The target is UPF0102 protein AF333_09925, from Aneurinibacillus.

Target sequence: MTPPRKTNKQKGEDGELFACRYLEEKGYQLERRNFRTRTGEIDLIMRDGDWLVFIEVKMRTSDMYGHGSEAITAAKQRTIHRTALEYLLQYYGGSTVHSFRFDVIVVTVAASYSEPEIMHILHAF

Starting nanobody binder, numbered sequentially along the chain: QLQLVESGGGLVQAGGSMRLSCAASRNIDDYLVGWHRQAPGKQRELVAKIVGSLTNYADSVKGRFTISRDNTKNTVYLQMNSLKVEDTAVYYCAALDLPGPPDYWGQGTQVTVSS

Predicted complex (target, then binder):
Amino acid sequence: MTPPRKTNKQKGEDGELFACRYLEEKGYQLERRNFRTRTGEIDLIMRDGDWLVFIEVKMRTSDMYGHGSEAITAAKQRTIHRTALEYLLQYYGGSTVHSFRFDVIVVTVAASYSEPEIMHILHAF
Amino acid sequence: QLQLVESGGGLVQAGGSMRLSCAASRNIDDYLVGWHRQAPGKQRELVAKIVGSLTNYADSVKGRFTISRDNTKNTVYLQMNSLKVEDTAVYYCAALDLPGPPDYWGQGTQVTVSS
């Protein structure tokens, strides 16, 4: 019996877990994964010291040529920004957060059994 | 530039109700909008906030005030019930689209609650 093929959602969840562990090994502290509202989602929300970091995780294979795939569309950026404000309202109340950023992590999976590669783009948007 | 215009203030007796409106010059679906107030001789204080479907209230108004929005009209409302004399203040609408202090403020509307 062969295992079922992973869906795009399952592949995304595997990449998010890998990115999370990578950042935890670098000393980041996880606050929340997969924060969702009616109108948006943030893949990872982590602390880097005093910085509150909102992270979009993107998956790609090493056989893909697509440098623009790291870019976040203006519409997606607005959605992520709004969702971050929803997070702050829910978990930080009325408090102002003075150190925040929006990062992108690109997880590249090789066709071989080699470990995935991470590209971490700080202040991506 | 986003412009915010408050309306609906005035004189009301204690125990009464009043509804304030904050009309935005453009779509505010992606903004956190808040009502703030400033009583004479006091610091400006947050009253209520809304972003998406989420709301938050100062303890002093919880259960009496309700913030809501109508995105088809680019308008945020503050329904004020069971008004008290201590609710007397200038009420300001404020908005932001990124974490941090509000970037956009209205001119304010006076609310006076008489005993």

All structures and effects on binding here are computed predictions, with nothing measured in the lab.

## Round 1: L96F

Q: The binder's Leu96, in the CDR3 loop, rests against target Leu85. What does L96F do?

A: It is predicted to destabilize the complex severely, so the starting design remains the current lead. No reliable binding arrangement emerges. The rigid aromatic ring may be too bulky for a spot that fits leucine.

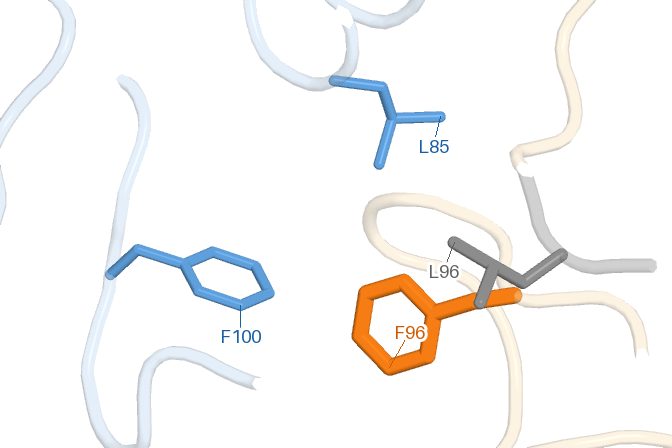
L96F beside target Leu85 and Phe100, with the old side chain gray, the new one orange and target residues blue. These views use one predicted model apiece and draw its polar contacts as dashes; some don't hold up in repeat predictions, and the text doesn't count them.

## Round 2: L54S

Q: In CDR2, the binder's Leu54 lies against target Glu86. How does L54S compare?

A: It ranks about the same and is not kept. Ser54 still touches Glu86 and adds a hydrogen bond to it, which perhaps just offsets the loss of leucine's larger surface.

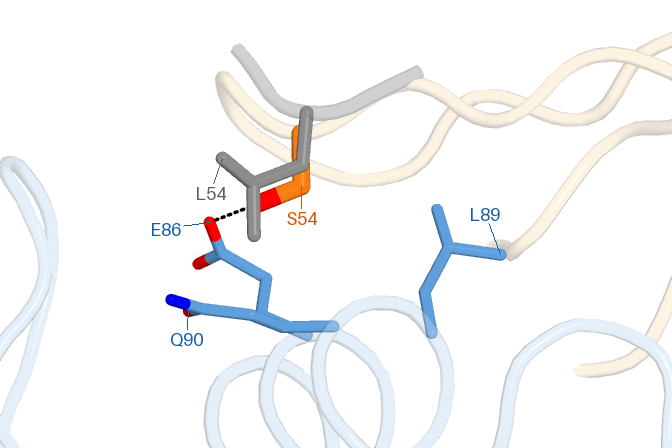
L54S near target Glu86, Leu89 and Gln90.

## Round 3: L98E

Q: Leu98 in CDR3 contacts target His81. What happens when L98E puts a negative charge there?

A: The variant is a far poorer predicted binder and is dropped. Its position on the target is uncertain, but partly burying a charge near target Leu85, Phe100 and Phe102 would probably be costly.

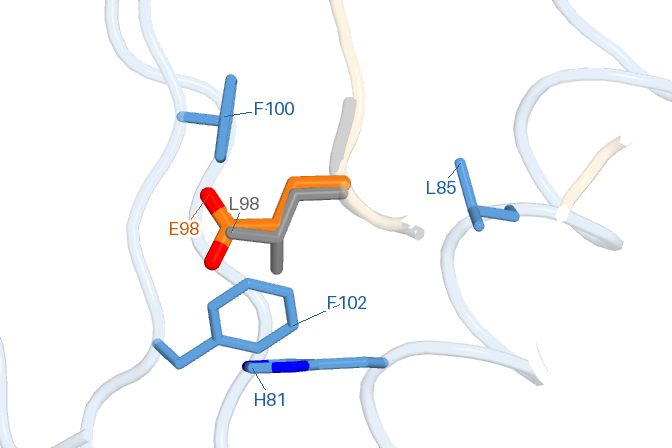
L98E with target His81, Leu85, Phe100 and Phe102.

## Round 4: N56L

Q: Asn56 in CDR2 leans on target Leu89. Does the hydrophobic swap N56L matter?

A: Expected affinity hardly moves, and the current lead stays. Leu56 touches target Leu89 and Gly93, and binder Asp30 now presses against target Arg82, yet the extra contact brings no clear benefit.

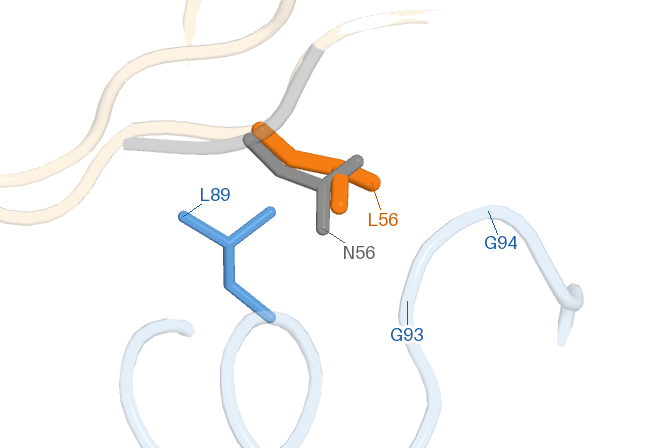
N56L beside target Leu89, Gly93 and Gly94.

## Round 5: D30S and P99V

Q: Asp30 in CDR1 forms salt bridges with target Arg78 and Arg82, while Pro99 in CDR3 nestles against target Leu85, Leu88 and Phe100. What follows from D30S with P99V?

A: The pair ranks far worse and is discarded. The binder cannot be placed with confidence. Serine removes the charge that complements the arginines, and valine removes proline's constraint on the loop; either could be responsible.

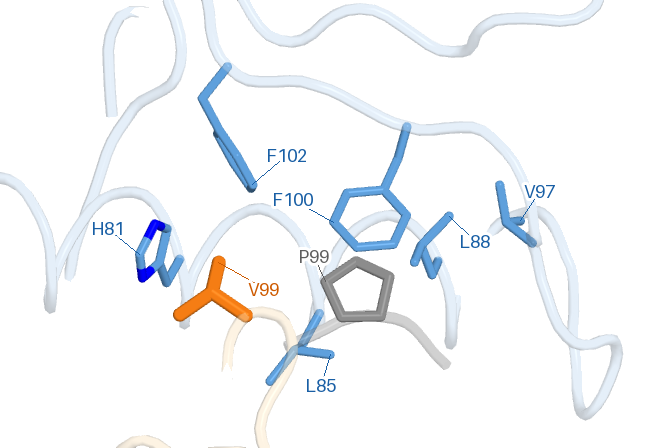
P99V laid onto the earlier design's pose, near target Leu85, Leu88 and Phe100.

## Round 6: D97E

Q: Asp97 in CDR3 only grazes target His81 and Leu85. What does lengthening it with D97E do?

A: Predicted stability is essentially unchanged, and the change is not adopted. Glu97 brushes the same residues just as lightly, suggesting that the added reach finds nothing useful.

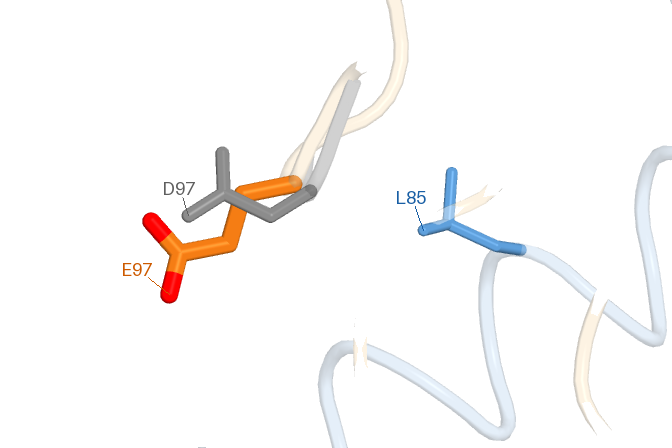
D97E near target Leu85.

## Round 7: K49A

Q: Lys49 in CDR2 lies against target Leu89. How does trimming it with K49A play out?

A: The change is predicted to stabilize the complex, and this design becomes the current lead. Ala49 merely skims target Leu89, Gly93 and Gly94, but the binder shifts. Its Leu32 and Leu46 now reach target Gly94, and its Leu54 reaches Leu89. In exchange, binder Asp30 loses its salt bridge to target Arg78, binder Leu98 leaves His81, and binder Pro99 leaves Leu85. Removing a long, charged side chain probably lets the binder settle more comfortably around a hydrophobic spot.

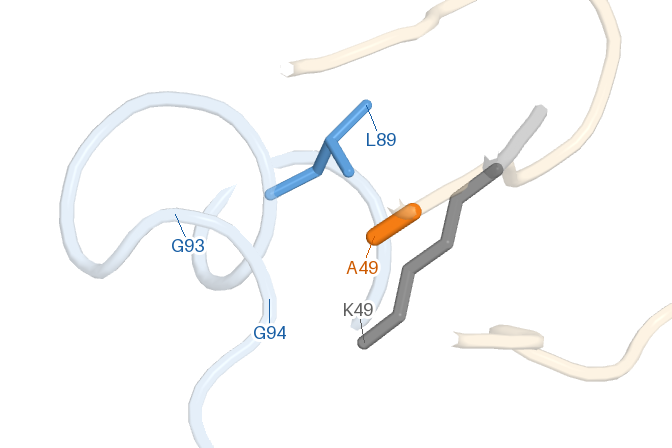
K49A with target Leu89, Gly93 and Gly94.

## Round 8: L54S and N56Y

Q: Binder Leu54 now touches target Glu86 and Leu89. Binder Asn56 contacts target Leu89 and Gly93, hydrogen bonding to the glycine's backbone. What do L54S and N56Y do together?

A: They are expected to enhance affinity, and both join K49A in the current lead. Ser54 hydrogen bonds to target Glu86 through backbone and side chain, and also to target Gln90. Tyr56 lies across Leu89 and Gly93.

The binder shifts again. Its Asp30 regains the Arg78 salt bridge and its Ala49 settles on Leu89, while its Leu32 leaves target Gly94 and its Leu98 leaves target Ala84 and Leu85. A hydroxyl among polar groups and a ring against leucine both make chemical sense. L54S alone was neutral before K49A, though, so the gain could come from tyrosine, the pairing or the new setting.

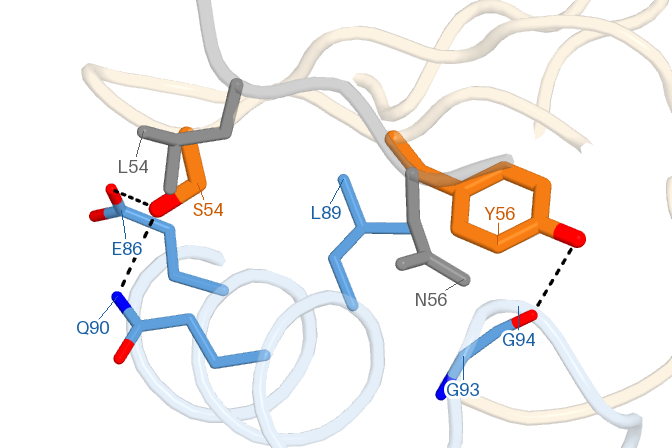
L54S and N56Y near target Glu86, Leu89, Gln90 and Gly93.

## Round 9: A49K and S53A

Q: Binder Ala49 sits on target Leu89. Ser53, also in CDR2, touches target Arg38 and hydrogen bonds to target Glu86 through backbone and side chain. How does A49K with S53A fare?

A: It ranks worse and is set aside. Lys49 keeps the Leu89 contact and bonds to the backbone of target Gly93, but Ala53 scarcely reaches Glu86. Binder Ser54 loses its backbone bond to Glu86 and its bond to Gln90, and binder Leu32 comes off Leu89. The thinner hydrogen bond network may matter, though neither change can be singled out.

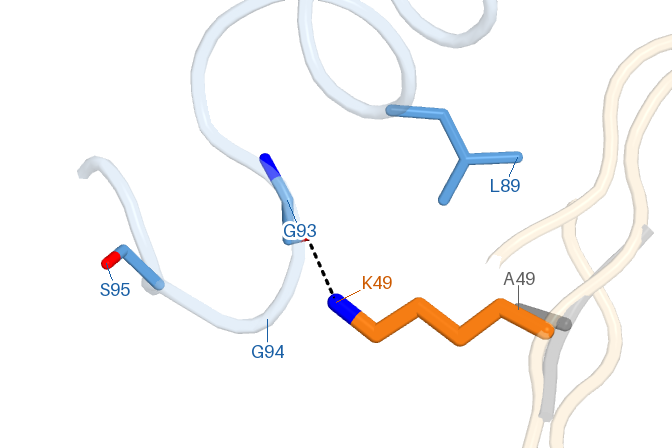
A49K beside target Leu89, Gly93, Gly94 and Ser95.

## Round 10: S53N and L98I

Q: Binder Ser53 engages target Arg38 and Glu86, and binder Leu98 now fits against target His81, Phe100 and Phe102. What about S53N with L98I?

A: The result is a poorer predicted binder, so neither is kept. Asn53 retains the Arg38 contact and the backbone bond to Glu86, but not the side-chain bond. Binder Ser54 loses its backbone bond to Glu86, and Ile98 misses Phe102. Either new side chain might fit less well.

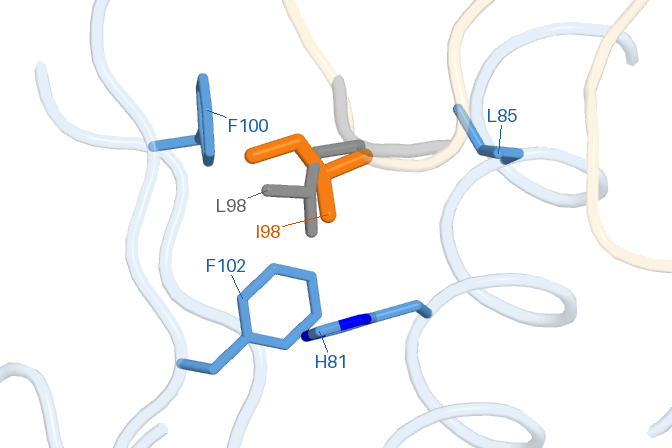
L98I among target His81, Leu85, Phe100 and Phe102.

## Round 11: P99I

Q: Binder Pro99 is tucked against target Leu85, Leu88, Phe100 and Phe102. What is the effect of P99I?

A: It is expected to reduce affinity sharply, and proline stays. Ile99 trades that whole cluster for target His81, while binder Leu98 moves from His81 to Leu85. Hydrophobicity alone seems insufficient; proline's compact ring probably shapes the loop to fit.

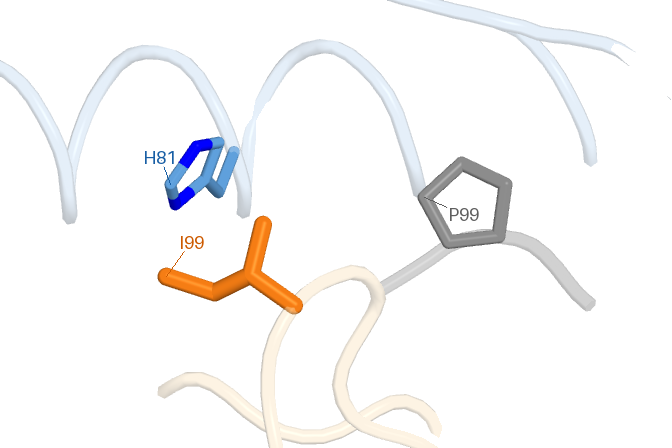
P99I near target His81, with the old binder laid onto the new pose.

## Round 12: S54D

Q: Binder Ser54 hydrogen bonds to target Glu86 and Gln90. Where does S54D land?

A: It ranks far below the current lead and is rejected. There is no dependable pose to inspect, but repulsion is a likely cause, since aspartate would bring a negative charge up to Glu86.

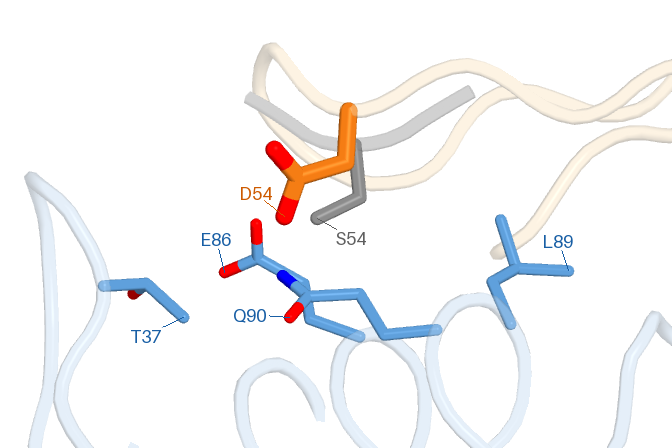
S54D laid onto the earlier design's pose, near target Thr37, Glu86, Leu89 and Gln90.

## Round 13: S53M

Q: Binder Ser53 touches target Arg38 and bonds to target Glu86. What does S53M do?

A: Predicted affinity stays about level, and serine is retained. Met53 keeps the Arg38 contact and the backbone bond to Glu86, so the serine hydroxyl appears dispensable. Binder Ser54 loses its backbone bond to Glu86, and binder Leu98 loses target Phe102. Round 10 shows the same losses, so they alone do not explain the drop there.

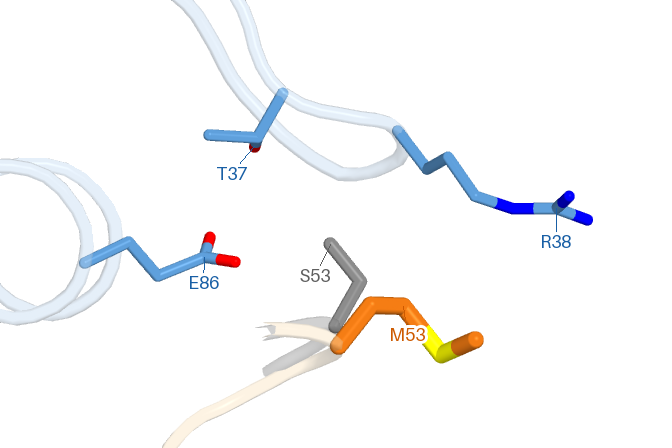
S53M with target Thr37, Arg38 and Glu86.

## Round 14: A49K and P101A

Q: Binder Ala49 contacts target Leu89, while Pro101 in CDR3 just brushes target Thr96 and His98. What comes of A49K with P101A?

A: The pair is predicted to destabilize the complex greatly and is dropped. Lys49 still meets Leu89, and Ala101 has no consistent target contact. Binder Leu32 loses Leu89, and binder Leu98 loses target Phe100 and Phe102. Pro101 may brace the loop, but its role cannot be separated from the lysine's return.

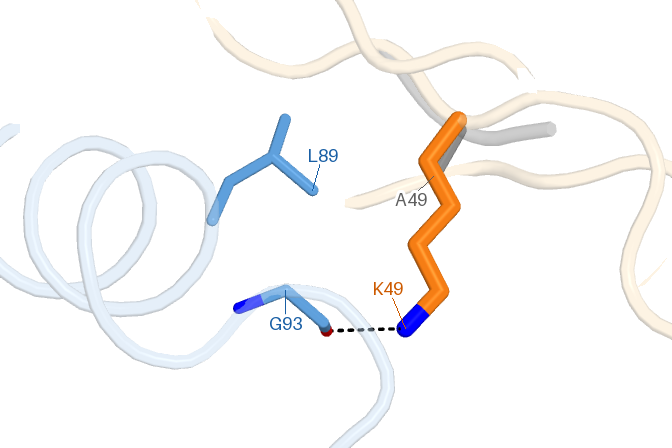
A49K near target Leu89 and Gly93.

## Round 15: V51H and S53A

Q: Val51 in CDR2 rests on target Leu85 and Glu86, and binder Ser53 engages target Arg38 and Glu86. How do V51H and S53A compare with the current lead?

A: They give a much poorer predicted binder and are not carried forward. No trustworthy placement is found. A larger, polar histidine might crowd the target helix, although Ala53 could contribute too.

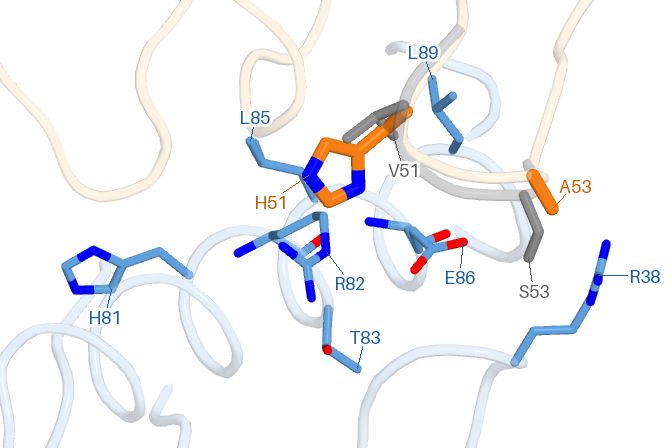
V51H and S53A laid onto the earlier design's pose, near target Arg38, Leu85 and Glu86.

## Round 16: L98W and G100I

Q: Binder Leu98 contacts target His81, Phe100 and Phe102, and binder Gly100 lightly touches target Thr96, Val97 and Phe100. What happens when L98W and G100I enlarge both?

A: Expected affinity falls steeply, and the current lead stands. Trp98 keeps leucine's partners and adds target Leu85, while Ile100 only grazes Phe100. However, binder Pro99 loses Leu85, and binder Asp30 loses target Arg78, salt bridge included. Added bulk or the loss of glycine's flexibility may disturb the wider fit.

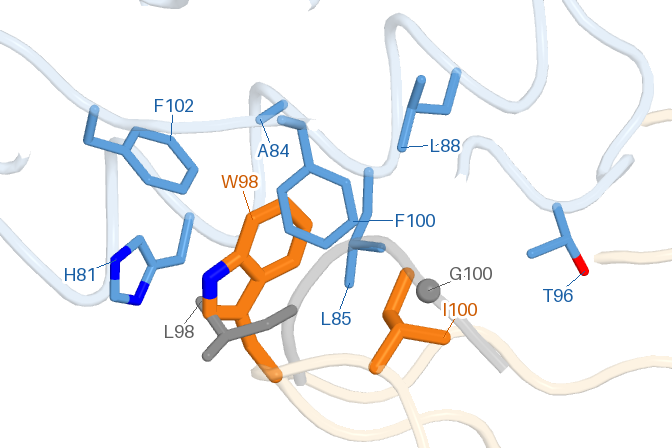
L98W and G100I among target His81, Leu85, Thr96, Phe100 and Phe102.

## Round 17: D30R and A49K

Q: Binder Asp30 pairs with target Arg78 and Arg82, and binder Ala49 touches target Leu89. What do D30R and A49K bring?

A: The variant ranks far worse and is discarded. Arg30 sits against the like-charged Arg78, and Lys49 stays on Leu89. Binder Leu32 loses Leu89, while binder Ser53 loses target Arg38 and its side-chain bond to Glu86. Repulsion plausibly adds to any cost of the lysine.

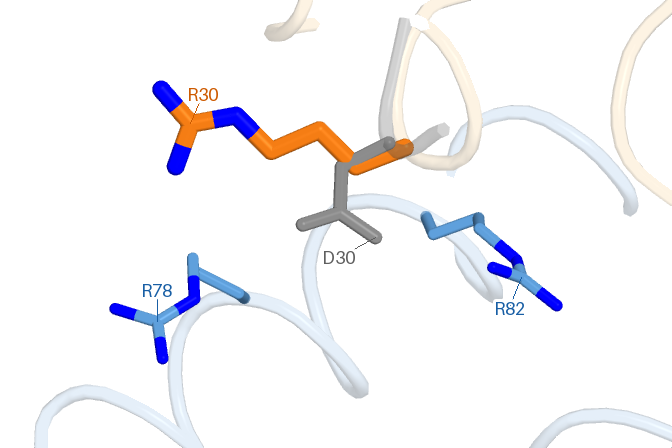
D30R beside target Arg78 and Arg82.

## Round 18: G52D and S54M

Q: Gly52 in CDR2 skims target Arg82 and Glu86, and binder Ser54 bonds to target Glu86 and Gln90. How does G52D with S54M turn out?

A: A large reduction in affinity is expected, and neither is adopted. The binding geometry is unresolved. Asp52 might repel Glu86 or strain the turn, and methionine cannot replace serine's side-chain hydrogen bonds.

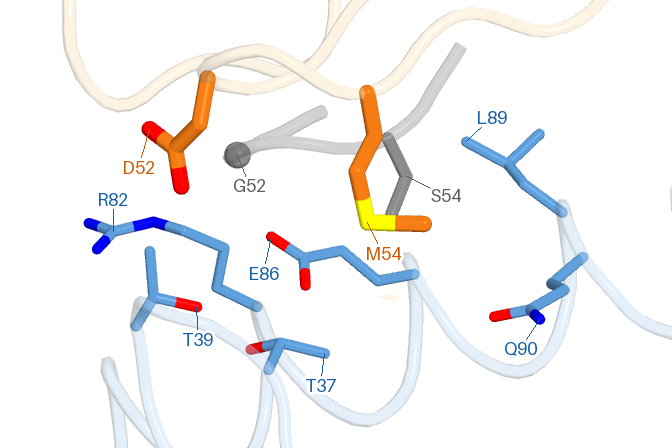
G52D and S54M near target Arg82, Glu86, Leu89 and Gln90.

## What this target wants

The best design overall comes from round 8. It carries K49A, L54S and N56Y, ranks far better than the start, and has a confidently predicted interface.

Final binder: QLQLVESGGGLVQAGGSMRLSCAASRNIDDYLVGWHRQAPGKQRELVAAIVGSSTYYADSVKGRFTISRDNTKNTVYLQMNSLKVEDTAVYYCAALDLPGPPDYWGQGTQVTVSS

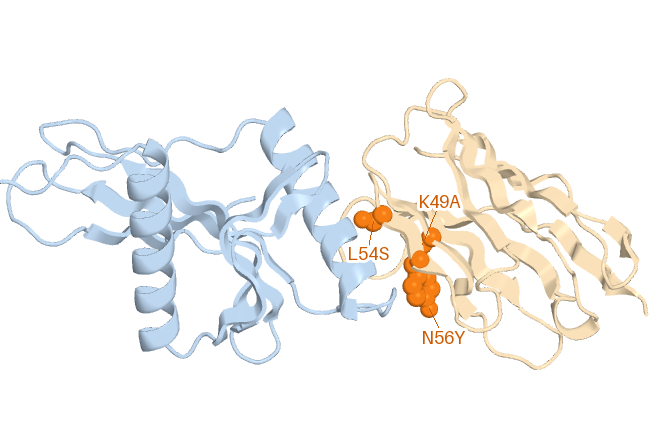
The final complex, with the target pale blue, the binder pale orange and side chains that differ from the start as orange spheres.

The predictions favor a closely fitted hydrophobic center. Binder Leu32, Val51 and Leu96 gather on target Leu85, while binder Leu98 and Pro99 together cover target His81, Leu85, Leu88, Phe100 and Phe102. Beside target Leu89, they favor a small residue at binder position 49, with room for tyrosine at 56.

Around that center, they favor complementary polar groups: an acid at binder position 30 facing target Arg78 and Arg82, and a small, neutral hydrogen bond donor at 54 facing target Glu86 and Gln90. There is some latitude at binder positions 53 and 97, which accept methionine and glutamate respectively.

Single changes to the binder argue against phenylalanine at 96, an acid at 54 or 98, isoleucine in place of Pro99, and lysine at 49. Paired changes suggest, less firmly, avoiding a positive charge at 30, extra bulk at 51 or 98, and replacement of Gly52, Gly100 or Pro101.